# Working Through a Helical Binder for a Phage Tail Assembly Protein

## The starting design and how it sits

The target is a phage tail assembly protein from bacteria, possibly one domain of it. Nothing here has been made or tested in a laboratory: the structures and the binding outcomes alike are computed predictions.

Target sequence: MKESIQEIKLSEPLQFGTERIETLTFRKAKAKDFREMPITPNVGDLLNVAAKLTAQPYSVIDMLSPKDMAEVMKILGELMGDGPETGVKL

The binder is a minibinder of 88 residues.

Starting design: SNAGALDGILDKKEFAELVEEIIREYEREAGRLSPEIVRRLRGARTYLDLLAEAFELLAADPNSPYYLSSEEVAEIQDRVAREFLARR

This is the structural model for those sequences.
Amino acid sequence: MKESIQEIKLSEPLQFGTERIETLTFRKAKAKDFREMPITPNVGDLLNVAAKLTAQPYSVIDMLSPKDMAEVMKILGELMGDGPETGVKL
Amino acid sequence: SNAGALDGILDKKEFAELVEEIIREYEREAGRLSPEIVRRLRGARTYLDLLAEAFELLAADPNSPYYLSSEEVAEIQDRVAREFLARR
């Protein structure tokens, strides 16, 4: 199974300890990655999933610029687009 | 998906109503948004697309007359969505 399906280059690289983080790589999502997601997730819930899928500490994800945050939200939407088809659909 | 759970619960009309309520609350905090910003927010197809557009349009430039911090964007969108679902 592939370890990543999308990579983003950060518009504002992050510093975490001695490591400079210039990209985020999202691995393929599995059902268990969303097990604790509430029906109406808040932004913090979405960032917890992003931290899990990128294998980064939450504190790193929490430092993202608003522009990079927007890109993360777009990627999460794509990864989660395999959701339910039945009933109410947008 | 759970990220799309809100999208999967709401039909097109309900989602459009939620978008309008979110825009109204953004305007309550930031002042009247430009027609272009409103048009882009209305163009969002999913809840996460809307959140992404809001971060980019409202939070990315602190010198913007429409500036809201990332924390304010998140709080507003989280709160309005929760309240919208509670009264359906």
């Amino acid at each position: 199974m592939k370890e990543s399906i999308q990579e983003i280059k950060l518009s504002e690289p992050l510093q975490f300890g001695t490591e400079r983080i210039e990209t985020l790589t999202f691995r393929k999502a599995k059902a268990k990655d969303f097990r604790e997601m509430p029906i109406t997730p808040n932004v913090g819930d979405l960032l917890n999933v992003a931290a899990k899928l990128t294998a980064q500490p939450y504190s790193v994800i929490d430092m993202l610029s608003p522009k990079d945050m927007a890109e993360v939200m777009k990627i999460l939407g794509e990864l989660m687009g395999d959701g339910p088809e039945t009933g109410v659909k947008l | 998906s759970n990220a799309g759970a809100l999208d999967g619960i709401l039909d097109k009309k309900e989602f459009a109503e939620l978008v309008e309520e979110i825009i109204r609350e953004y305007e309550r905090e930031a002042g009247r948004l430009s027609p272009e910003i409103v048009r882009r927010l209305r163009g969002a197809r999913t809840y996460l697309d809307l959140l992404a557009e809001a971060f980019e349009l409202l939070a990315a430039d602190p010198n913007s007359p429409y500036y809201l911090s990332s924390e304010e964007v998140a709080e507003i969108q989280d709160r309005v969505a929760r309240e919208f679902l509670a009264r359906r």

In the modelled complex, the binder's helix 3 supplies most of the contacts. Its Leu48 sits against the target's Leu46, Leu76 and Gly77, and its Leu51 against Val43 and Met73. Phe55 lies among Met69, Ala70 and Met73. Two small residues fill closer spots: Ala52 beside Ala70 and Lys74, and Ala59 beside Pro66. Glu56 forms a salt bridge with the target's Lys74.

Helix 4 adds Ala74 against Val43, Leu85 against Thr40, and Asp78, which touches Asn42 and Val43 and hydrogen-bonds through its side chain to the backbone of Val43. At the binder's N-terminus, Ser1 hydrogen-bonds to the backbone of the target's Met80, and Ala3 rests on the same methionine.

Each candidate below is compared with the working design, the best found up to that point.

## Helix 1 and the Phe55 site

Q: The first candidate is F15Y. Phe15, on the binder's helix 1, has no steady contact with the target. Does adding a hydroxyl to this ring matter?

A: The candidate is a better predicted binder, and Tyr15 joins the working design. The new side chain has no steady target contact either, so the contacts do not explain the gain.

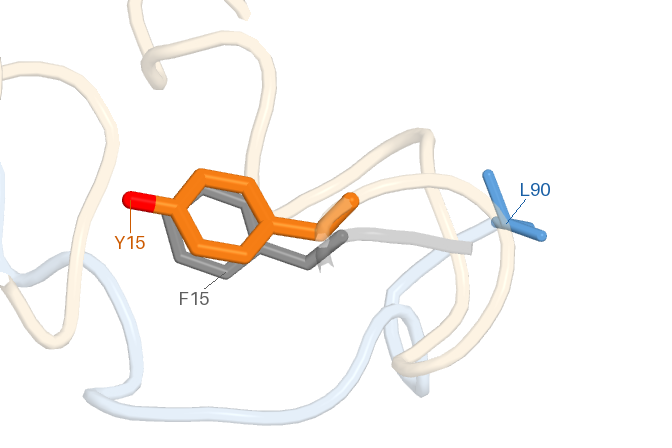
Close-up of F15Y, with the old side chain gray, the new one orange and the target's Leu90 blue. The close-ups each come from a single predicted structure, whose polar contacts are dashed; the discussion ignores those that don't recur across predictions.

Q: The next candidate is F55W. Phe55 lies against the target's Met69, Ala70 and Met73. Can a larger aromatic ring take its place?

A: Predicted binding is much weaker, and Phe55 stays. The model no longer settles on a reliable placement, so there are no new contacts to read. Tryptophan's extra bulk is probably too much for this site.

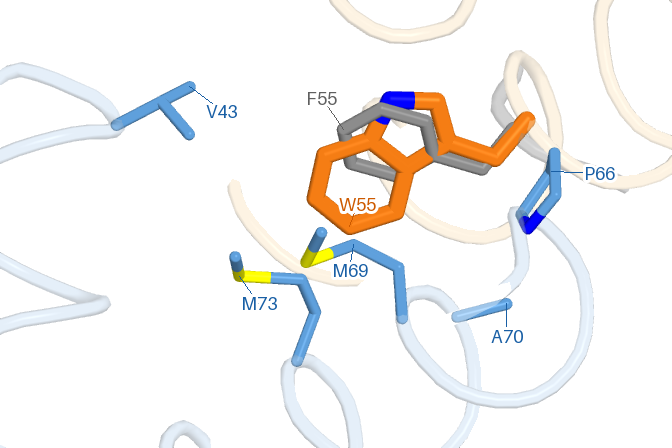
Close-up of F55W, with the target's Val43, Pro66, Met69, Ala70 and Met73 drawn.

Q: Now consider F55M + A59V + S70T. Phe55 holds its methionine and alanine neighbors, Ala59 sits on the target's Pro66, and Ser70, on helix 4, only grazes Pro66. What does the trio do?

A: It is far inferior by the score, and all three replacements are dropped. The binding arrangement becomes uncertain. Losing the aromatic ring may contribute, but the trio cannot show which replacement does the harm.

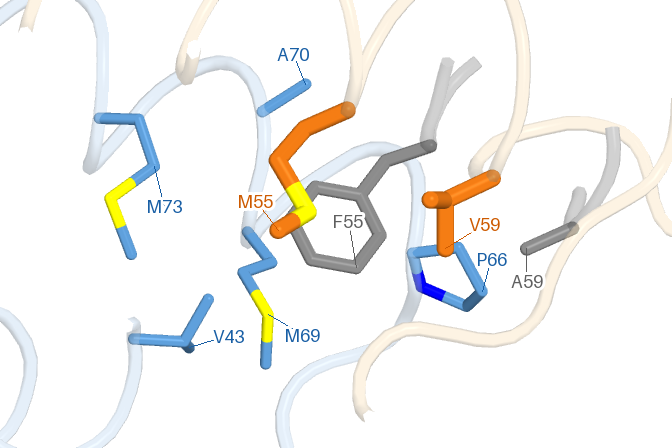
Close-up of F55M and A59V, with the target's Val43, Pro66, Met69, Ala70 and Met73 drawn.

Q: The candidate L10I + F55S pairs a helix 1 residue that has no steady target contact with the central Phe55. How does the pair fare?

A: Predicted binding is greatly reduced, and the working design stands. No dependable set of contacts emerges. Serine is small and polar, which likely suits the greasy surroundings of position 55 poorly, although L10I is not tested separately.

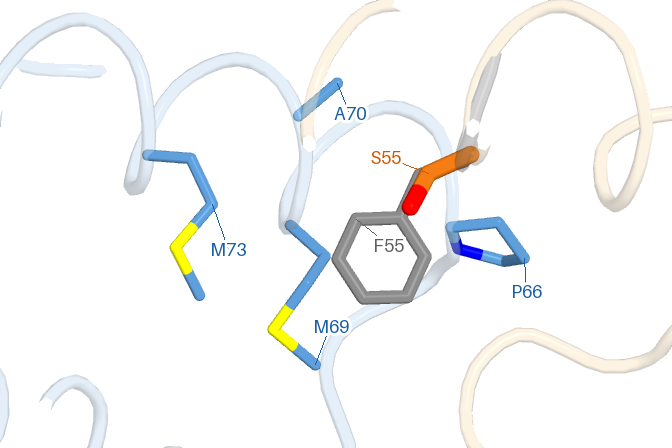
Close-up of F55S, with the target's Pro66, Met69, Ala70 and Met73 drawn.

## Helix 1, the Thr46 loop and Leu51

Q: The candidate L10N + K12L + T46Q changes two helix 1 residues and one in the loop before helix 3. None of the three old side chains has a steady target contact. Are such positions free to vary?

A: Not in this combination: the candidate is a much poorer predicted binder and is set aside. Its placement on the target is unreliable. The old contacts offer no explanation, and the share of each replacement is unknown.

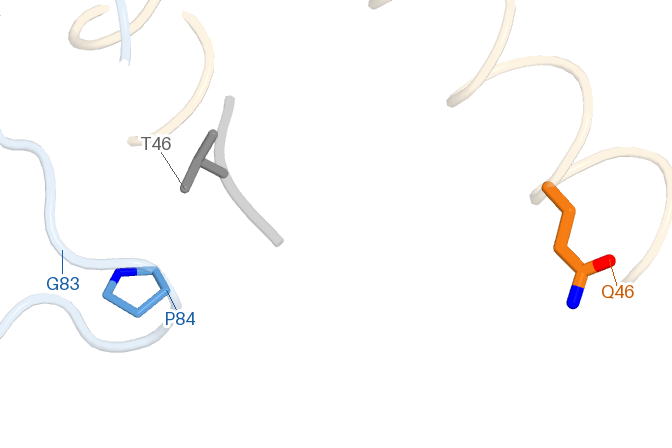
Close-up of T46Q, with the target's Gly83 and Pro84 drawn.

Q: In L51F + F55W, two neighbors on helix 3 both become bulkier. Leu51 touches the target's Val43 and Met73, while Phe55 touches Met69, Ala70 and Met73. Do two larger rings improve the packing?

A: By prediction, binding is far weaker, and neither replacement is kept. The model gives no trustworthy arrangement. Crowding is a plausible cause, and F55W is already costly alone, so this pair says little about L51F itself.

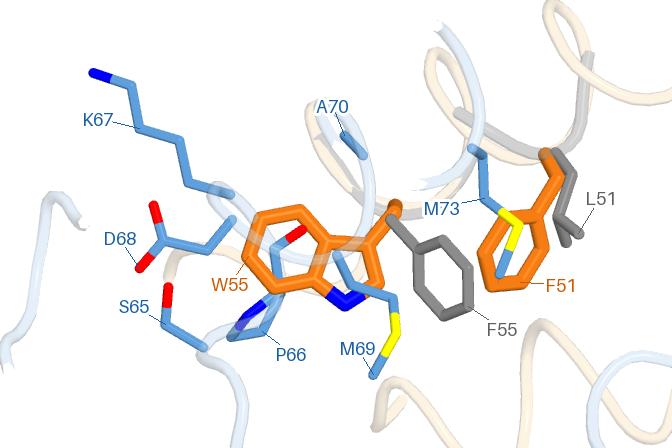
Close-up of F55W and L51F, with the target's Ser65, Pro66, Lys67, Asp68, Met69, Ala70 and Met73 drawn.

Q: The candidate is L6I + L10M + D49I. Leu6, in the N-terminal loop, rests on the target's Thr40; Leu10 has no steady contact; Asp49, on helix 3, lightly touches Lys74. What follows?

A: The trio is strongly inferior by the score, so the working design is unchanged. Again the pose cannot be trusted. D49I removes a negative charge near a positive lysine, which may hurt, but the three effects cannot be separated.

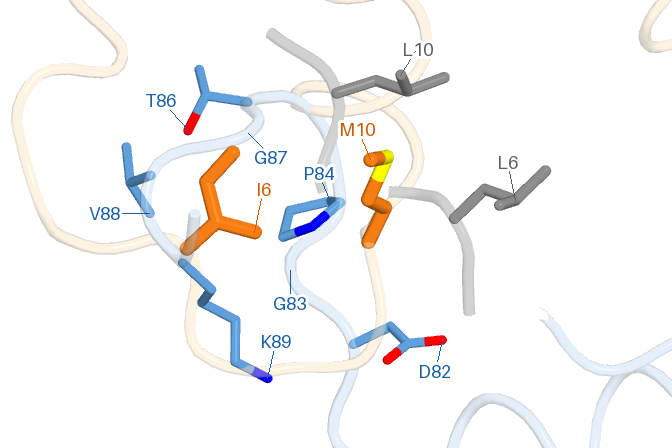
Close-up of L6I and L10M, with the target's Asp82, Gly83, Pro84, Thr86, Gly87, Val88 and Lys89 drawn.

## The small residues and Phe55

Q: A74L enlarges a helix 4 alanine that sits against the target's Val43. Leucine is also nonpolar. Does it gain contact?

A: Predicted binding drops sharply, and Ala74 remains. No clear pose is recovered. Since the character of the side chain is kept and its size grows, lack of room is the likely problem.

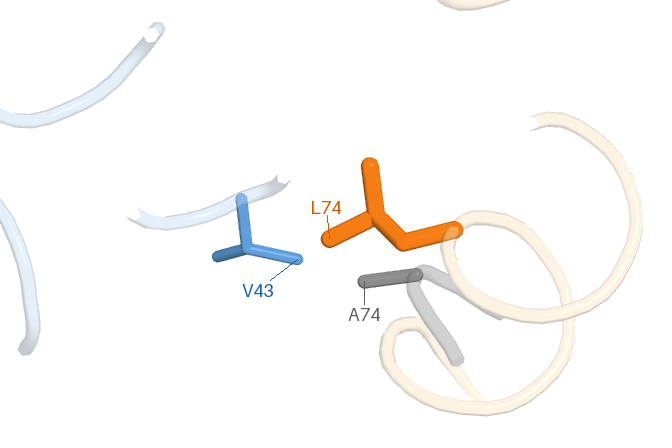
Close-up of A74L, with the target's Val43 drawn.

Q: A59S barely alters size but adds a hydroxyl where Ala59 meets the target's Pro66. Is that tolerated?

A: The candidate is a far poorer predicted binder and is not carried forward. How it would sit is left unresolved. The added polarity beside a nonpolar proline is a possible reason.

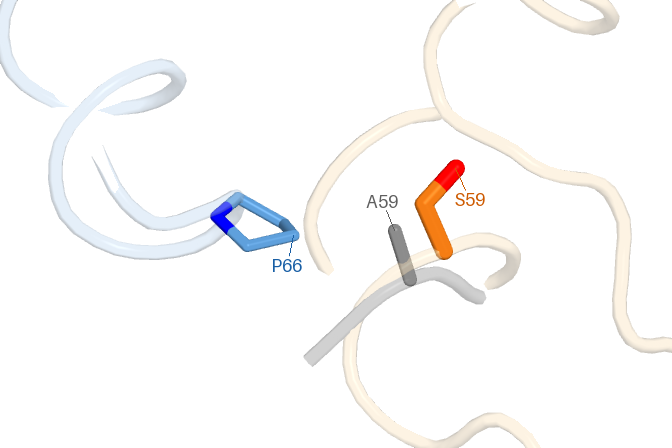
Close-up of A59S, with the target's Pro66 drawn.

Q: F55L returns to the residue that meets Met69, Ala70 and Met73, this time alone. Is a nonpolar side chain without a ring enough?

A: Predicted binding is much reduced, and Phe55 is retained. The model offers no firm contacts for Leu55. Leucine is greasy but smaller and not aromatic, so the site seems to need more than a nonpolar character.

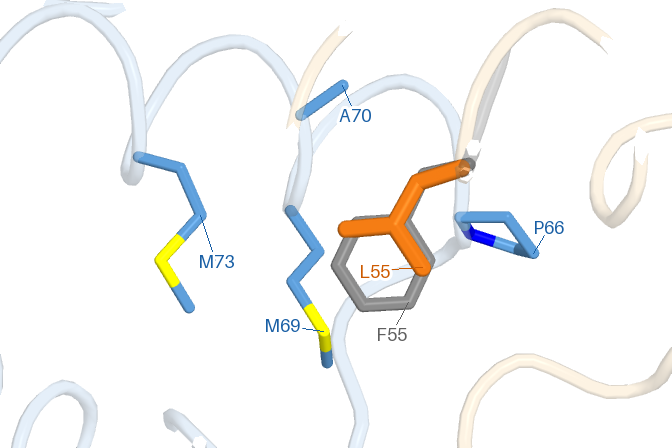
Close-up of F55L, with the target's Pro66, Met69, Ala70 and Met73 drawn.

## Asp78 and Ala52

Q: D78E keeps the negative charge but lengthens the side chain. Asp78 touches the target's Asn42 and hydrogen-bonds to the backbone of Val43. Does the longer acid do the same job?

A: It does not: the candidate is far inferior by the score, and Asp78 stays. Here the model shows a shifted pose. Glu78 now rests on Thr40, and its hydrogen bond to Val43 is gone. The binder's Tyr47 gains Thr40 and Pro41, and Leu48 gains Met80 but loses Leu76. Leu51 loses both Val43 and Met73. With charge unchanged, the extra length is the likely cause.

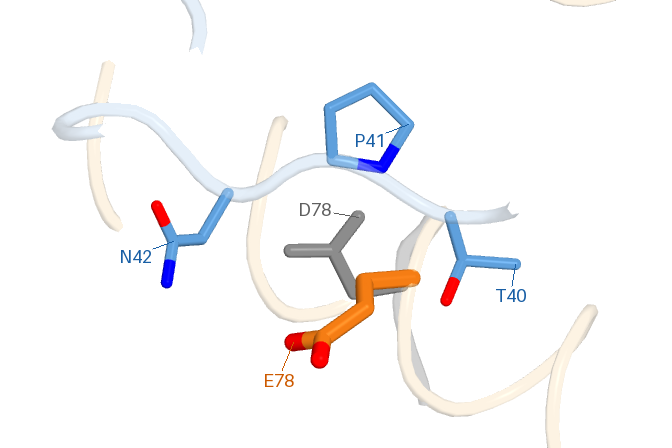
Close-up of D78E, with the target's Thr40, Pro41 and Asn42 drawn.

Q: A52F puts a large ring where Ala52 lies close to the target's Ala70 and Lys74. Can the interface make room?

A: Apparently not, as predicted binding is much weaker and the alanine is kept. No reliable pose results. The jump in size from alanine to phenylalanine probably causes a clash.

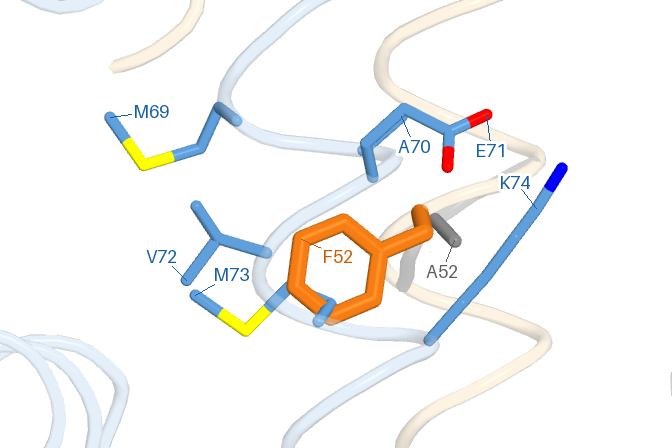
Close-up of A52F, with the target's Met69, Ala70, Glu71, Val72, Met73 and Lys74 drawn.

## The N-terminal segment, Leu48 and Phe55

Q: A5V + L10N changes a loop residue and a helix 1 residue, neither with a steady target contact. What might the pair add?

A: Predicted binding is improved, and both replacements enter the working design. The pose shifts. Val5 now brushes the target's Ile39 and Pro41, and Asn10 brushes Val88. Valine's larger nonpolar surface may help, but the pair does not divide the credit.

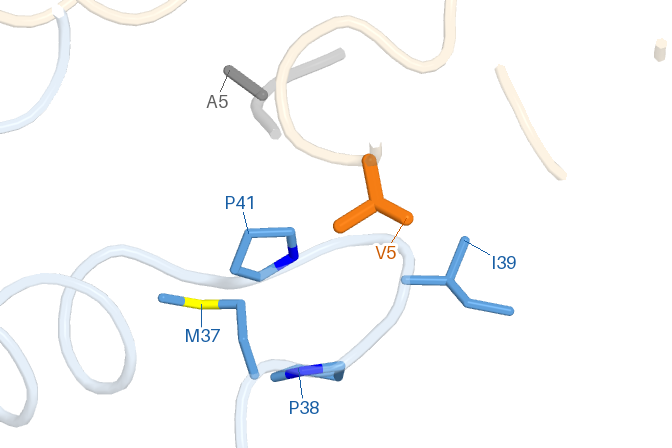
Close-up of A5V, with the target's Met37, Pro38, Ile39 and Pro41 drawn.

Q: S1Y places a large aromatic residue at the binder's first position, where Ser1 now makes only slight contact with the target's Met80. Does it find a partner?

A: The candidate is a greatly inferior predicted binder, and Ser1 stays. The model cannot place it with confidence. Tyrosine's bulk may be unwelcome here, though the slight old contact hardly accounts for so large a loss.

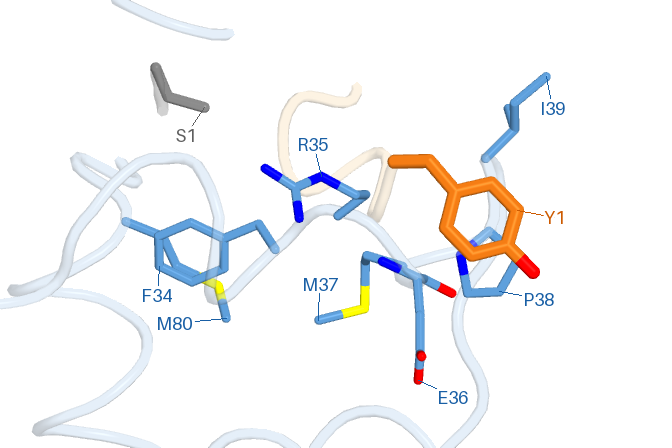
Close-up of S1Y, with the target's Phe34, Arg35, Glu36, Met37, Pro38, Ile39 and Met80 drawn.

Q: L48F swaps one nonpolar side chain for a bulkier one. Leu48 fits against the target's Leu46, Leu76 and Gly77. Is the ring an advantage?

A: By the score it is far inferior, and Leu48 is retained. The interface is no longer defined well enough to list contacts. The larger, rigid ring likely fits this site less well than leucine.

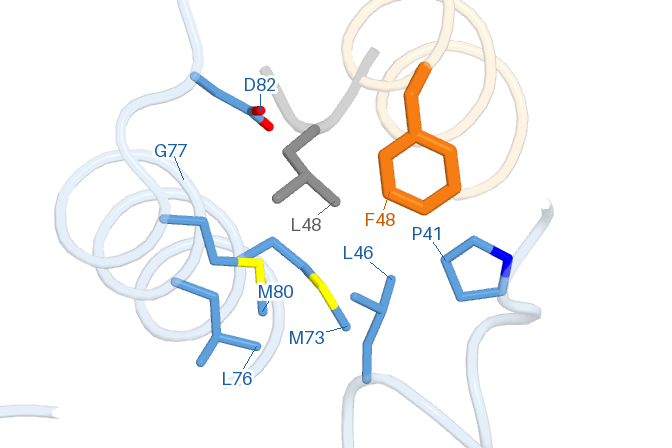
Close-up of L48F, with the target's Pro41, Leu46, Met73, Leu76, Gly77, Met80 and Asp82 drawn.

Q: The candidate R45P + L48G + A74E touches three places. Arg45 has no steady contact, Leu48 meets Leu46, Leu76 and Gly77, and Ala74 meets Val43. What is the combined effect?

A: Predicted binding is severely weakened, and the trio is discarded. No credible pose remains. Glycine gives up leucine's nonpolar side chain, and glutamate brings charge to Val43; either could contribute, and the trio leaves the matter open.

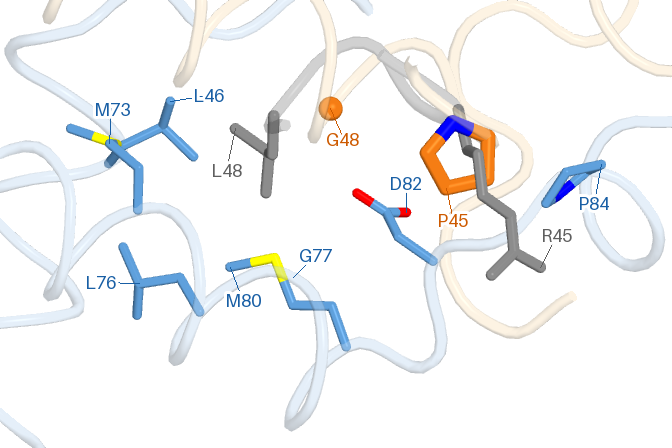
Close-up of L48G and R45P, with the target's Leu46, Met73, Leu76, Gly77, Met80, Asp82 and Pro84 drawn.

Q: In N2D + L6A + F55Y, Asn2 lightly meets the target's Met80, Leu6 skims Ile39 and Pro41, and Phe55 keeps its place among Met69, Ala70 and Met73. Can tyrosine stand in for phenylalanine here?

A: The trio is a much poorer predicted binder, and the working design holds. Its pose is too uncertain to interpret. A polar hydroxyl among nonpolar neighbors may be unfavorable, but the other two replacements cloud the answer.

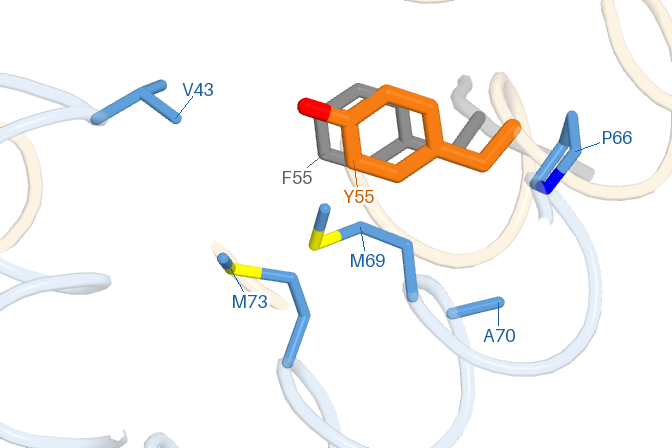
Close-up of F55Y, with the target's Val43, Pro66, Met69, Ala70 and Met73 drawn.

## The binder's two ends and helix 1

Q: A3M + E29A + L85Y spans the binder. Ala3 slightly touches the target's Met80, Glu29 has no steady contact, and Leu85 rests on Thr40. How does the trio compare?

A: It is superior by the score, and all three replacements are carried forward. The pose shifts: Met3 now lightly touches Ile39, Tyr85 has only a light contact with Thr40, and Ala29 touches nothing steadily. These thin contacts do not explain the gain, nor show which replacement earns it.

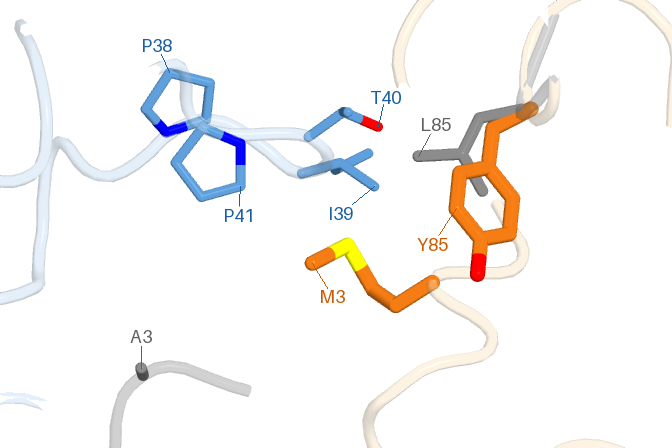
Close-up of A3M and L85Y, with the target's Pro38, Ile39, Thr40 and Pro41 drawn.

Q: K13R exchanges one positive residue for another on helix 1, where Lys13 has no steady target contact. Does it register?

A: Predicted binding is essentially unchanged, and Lys13 stays. Arg13 makes no steady contact either. The same charge, away from the target, fits a neutral result.

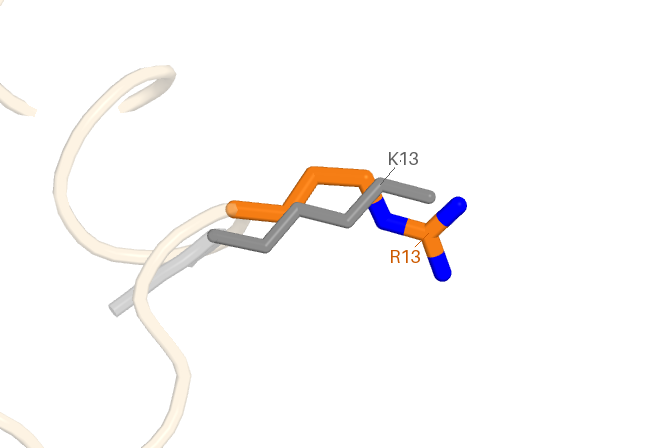
Close-up of K13R, where no target residue is close enough to be drawn.

## The best design

The best design is the one reached with A3M + E29A + L85Y. It also carries F15Y and A5V + L10N, and is predicted to bind far better than the starting design.

Final design: SNMGVLDGINDKKEYAELVEEIIREYERAAGRLSPEIVRRLRGARTYLDLLAEAFELLAADPNSPYYLSSEEVAEIQDRVAREFYARR

Its modelled interface is confident and keeps the core of the original. One difference is Glu56, which now lies against the target's Lys67.

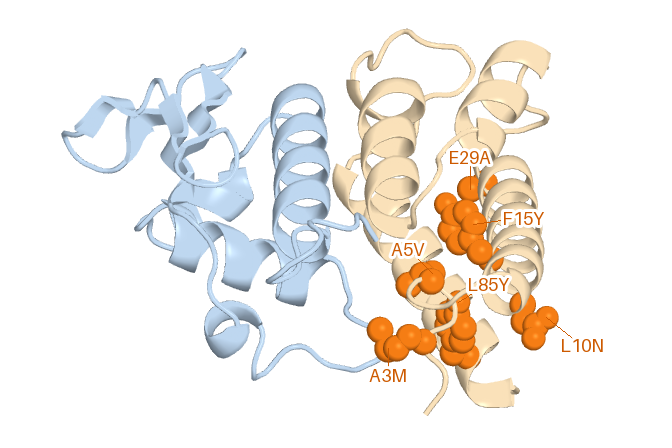
The whole final complex, with the target pale blue, the binder pale orange and the side chains that differ from the start shown as orange spheres.

## What this target wants from a binder

The predictions favor a nonpolar helix 3 face with closely matched sizes. Position 55 carries phenylalanine against Met69, Ala70 and Met73. Tryptophan and leucine each fail alone; methionine, serine and tyrosine fail only in company, so their own costs are less certain. Position 48 favors leucine against Leu46, Leu76 and Gly77: phenylalanine loses alone, glycine within a trio. Leu51 bridges Val43 and Met73, but its only replacement comes with F55W, so its needs remain open.

Alanines belong where the binder comes close. At 52 and 74, the predictions argue against large side chains; at 59, even small, polar serine is costly. At 78, aspartate is favored over the longer glutamate, alongside its hydrogen bond to the backbone of Val43.

The edges have more freedom, but not unlimited freedom. Tyr15 helps by itself, while the gains involving positions 3, 5, 10, 29 and 85 come from groups. Asn10 appears in both a losing trio and a winning pair, so its effect depends on context or is masked by its companions. Tyrosine at position 1 is best avoided. The advice, then, is to keep the helix 3 and helix 4 core intact and explore the periphery, testing grouped replacements singly before crediting any of them.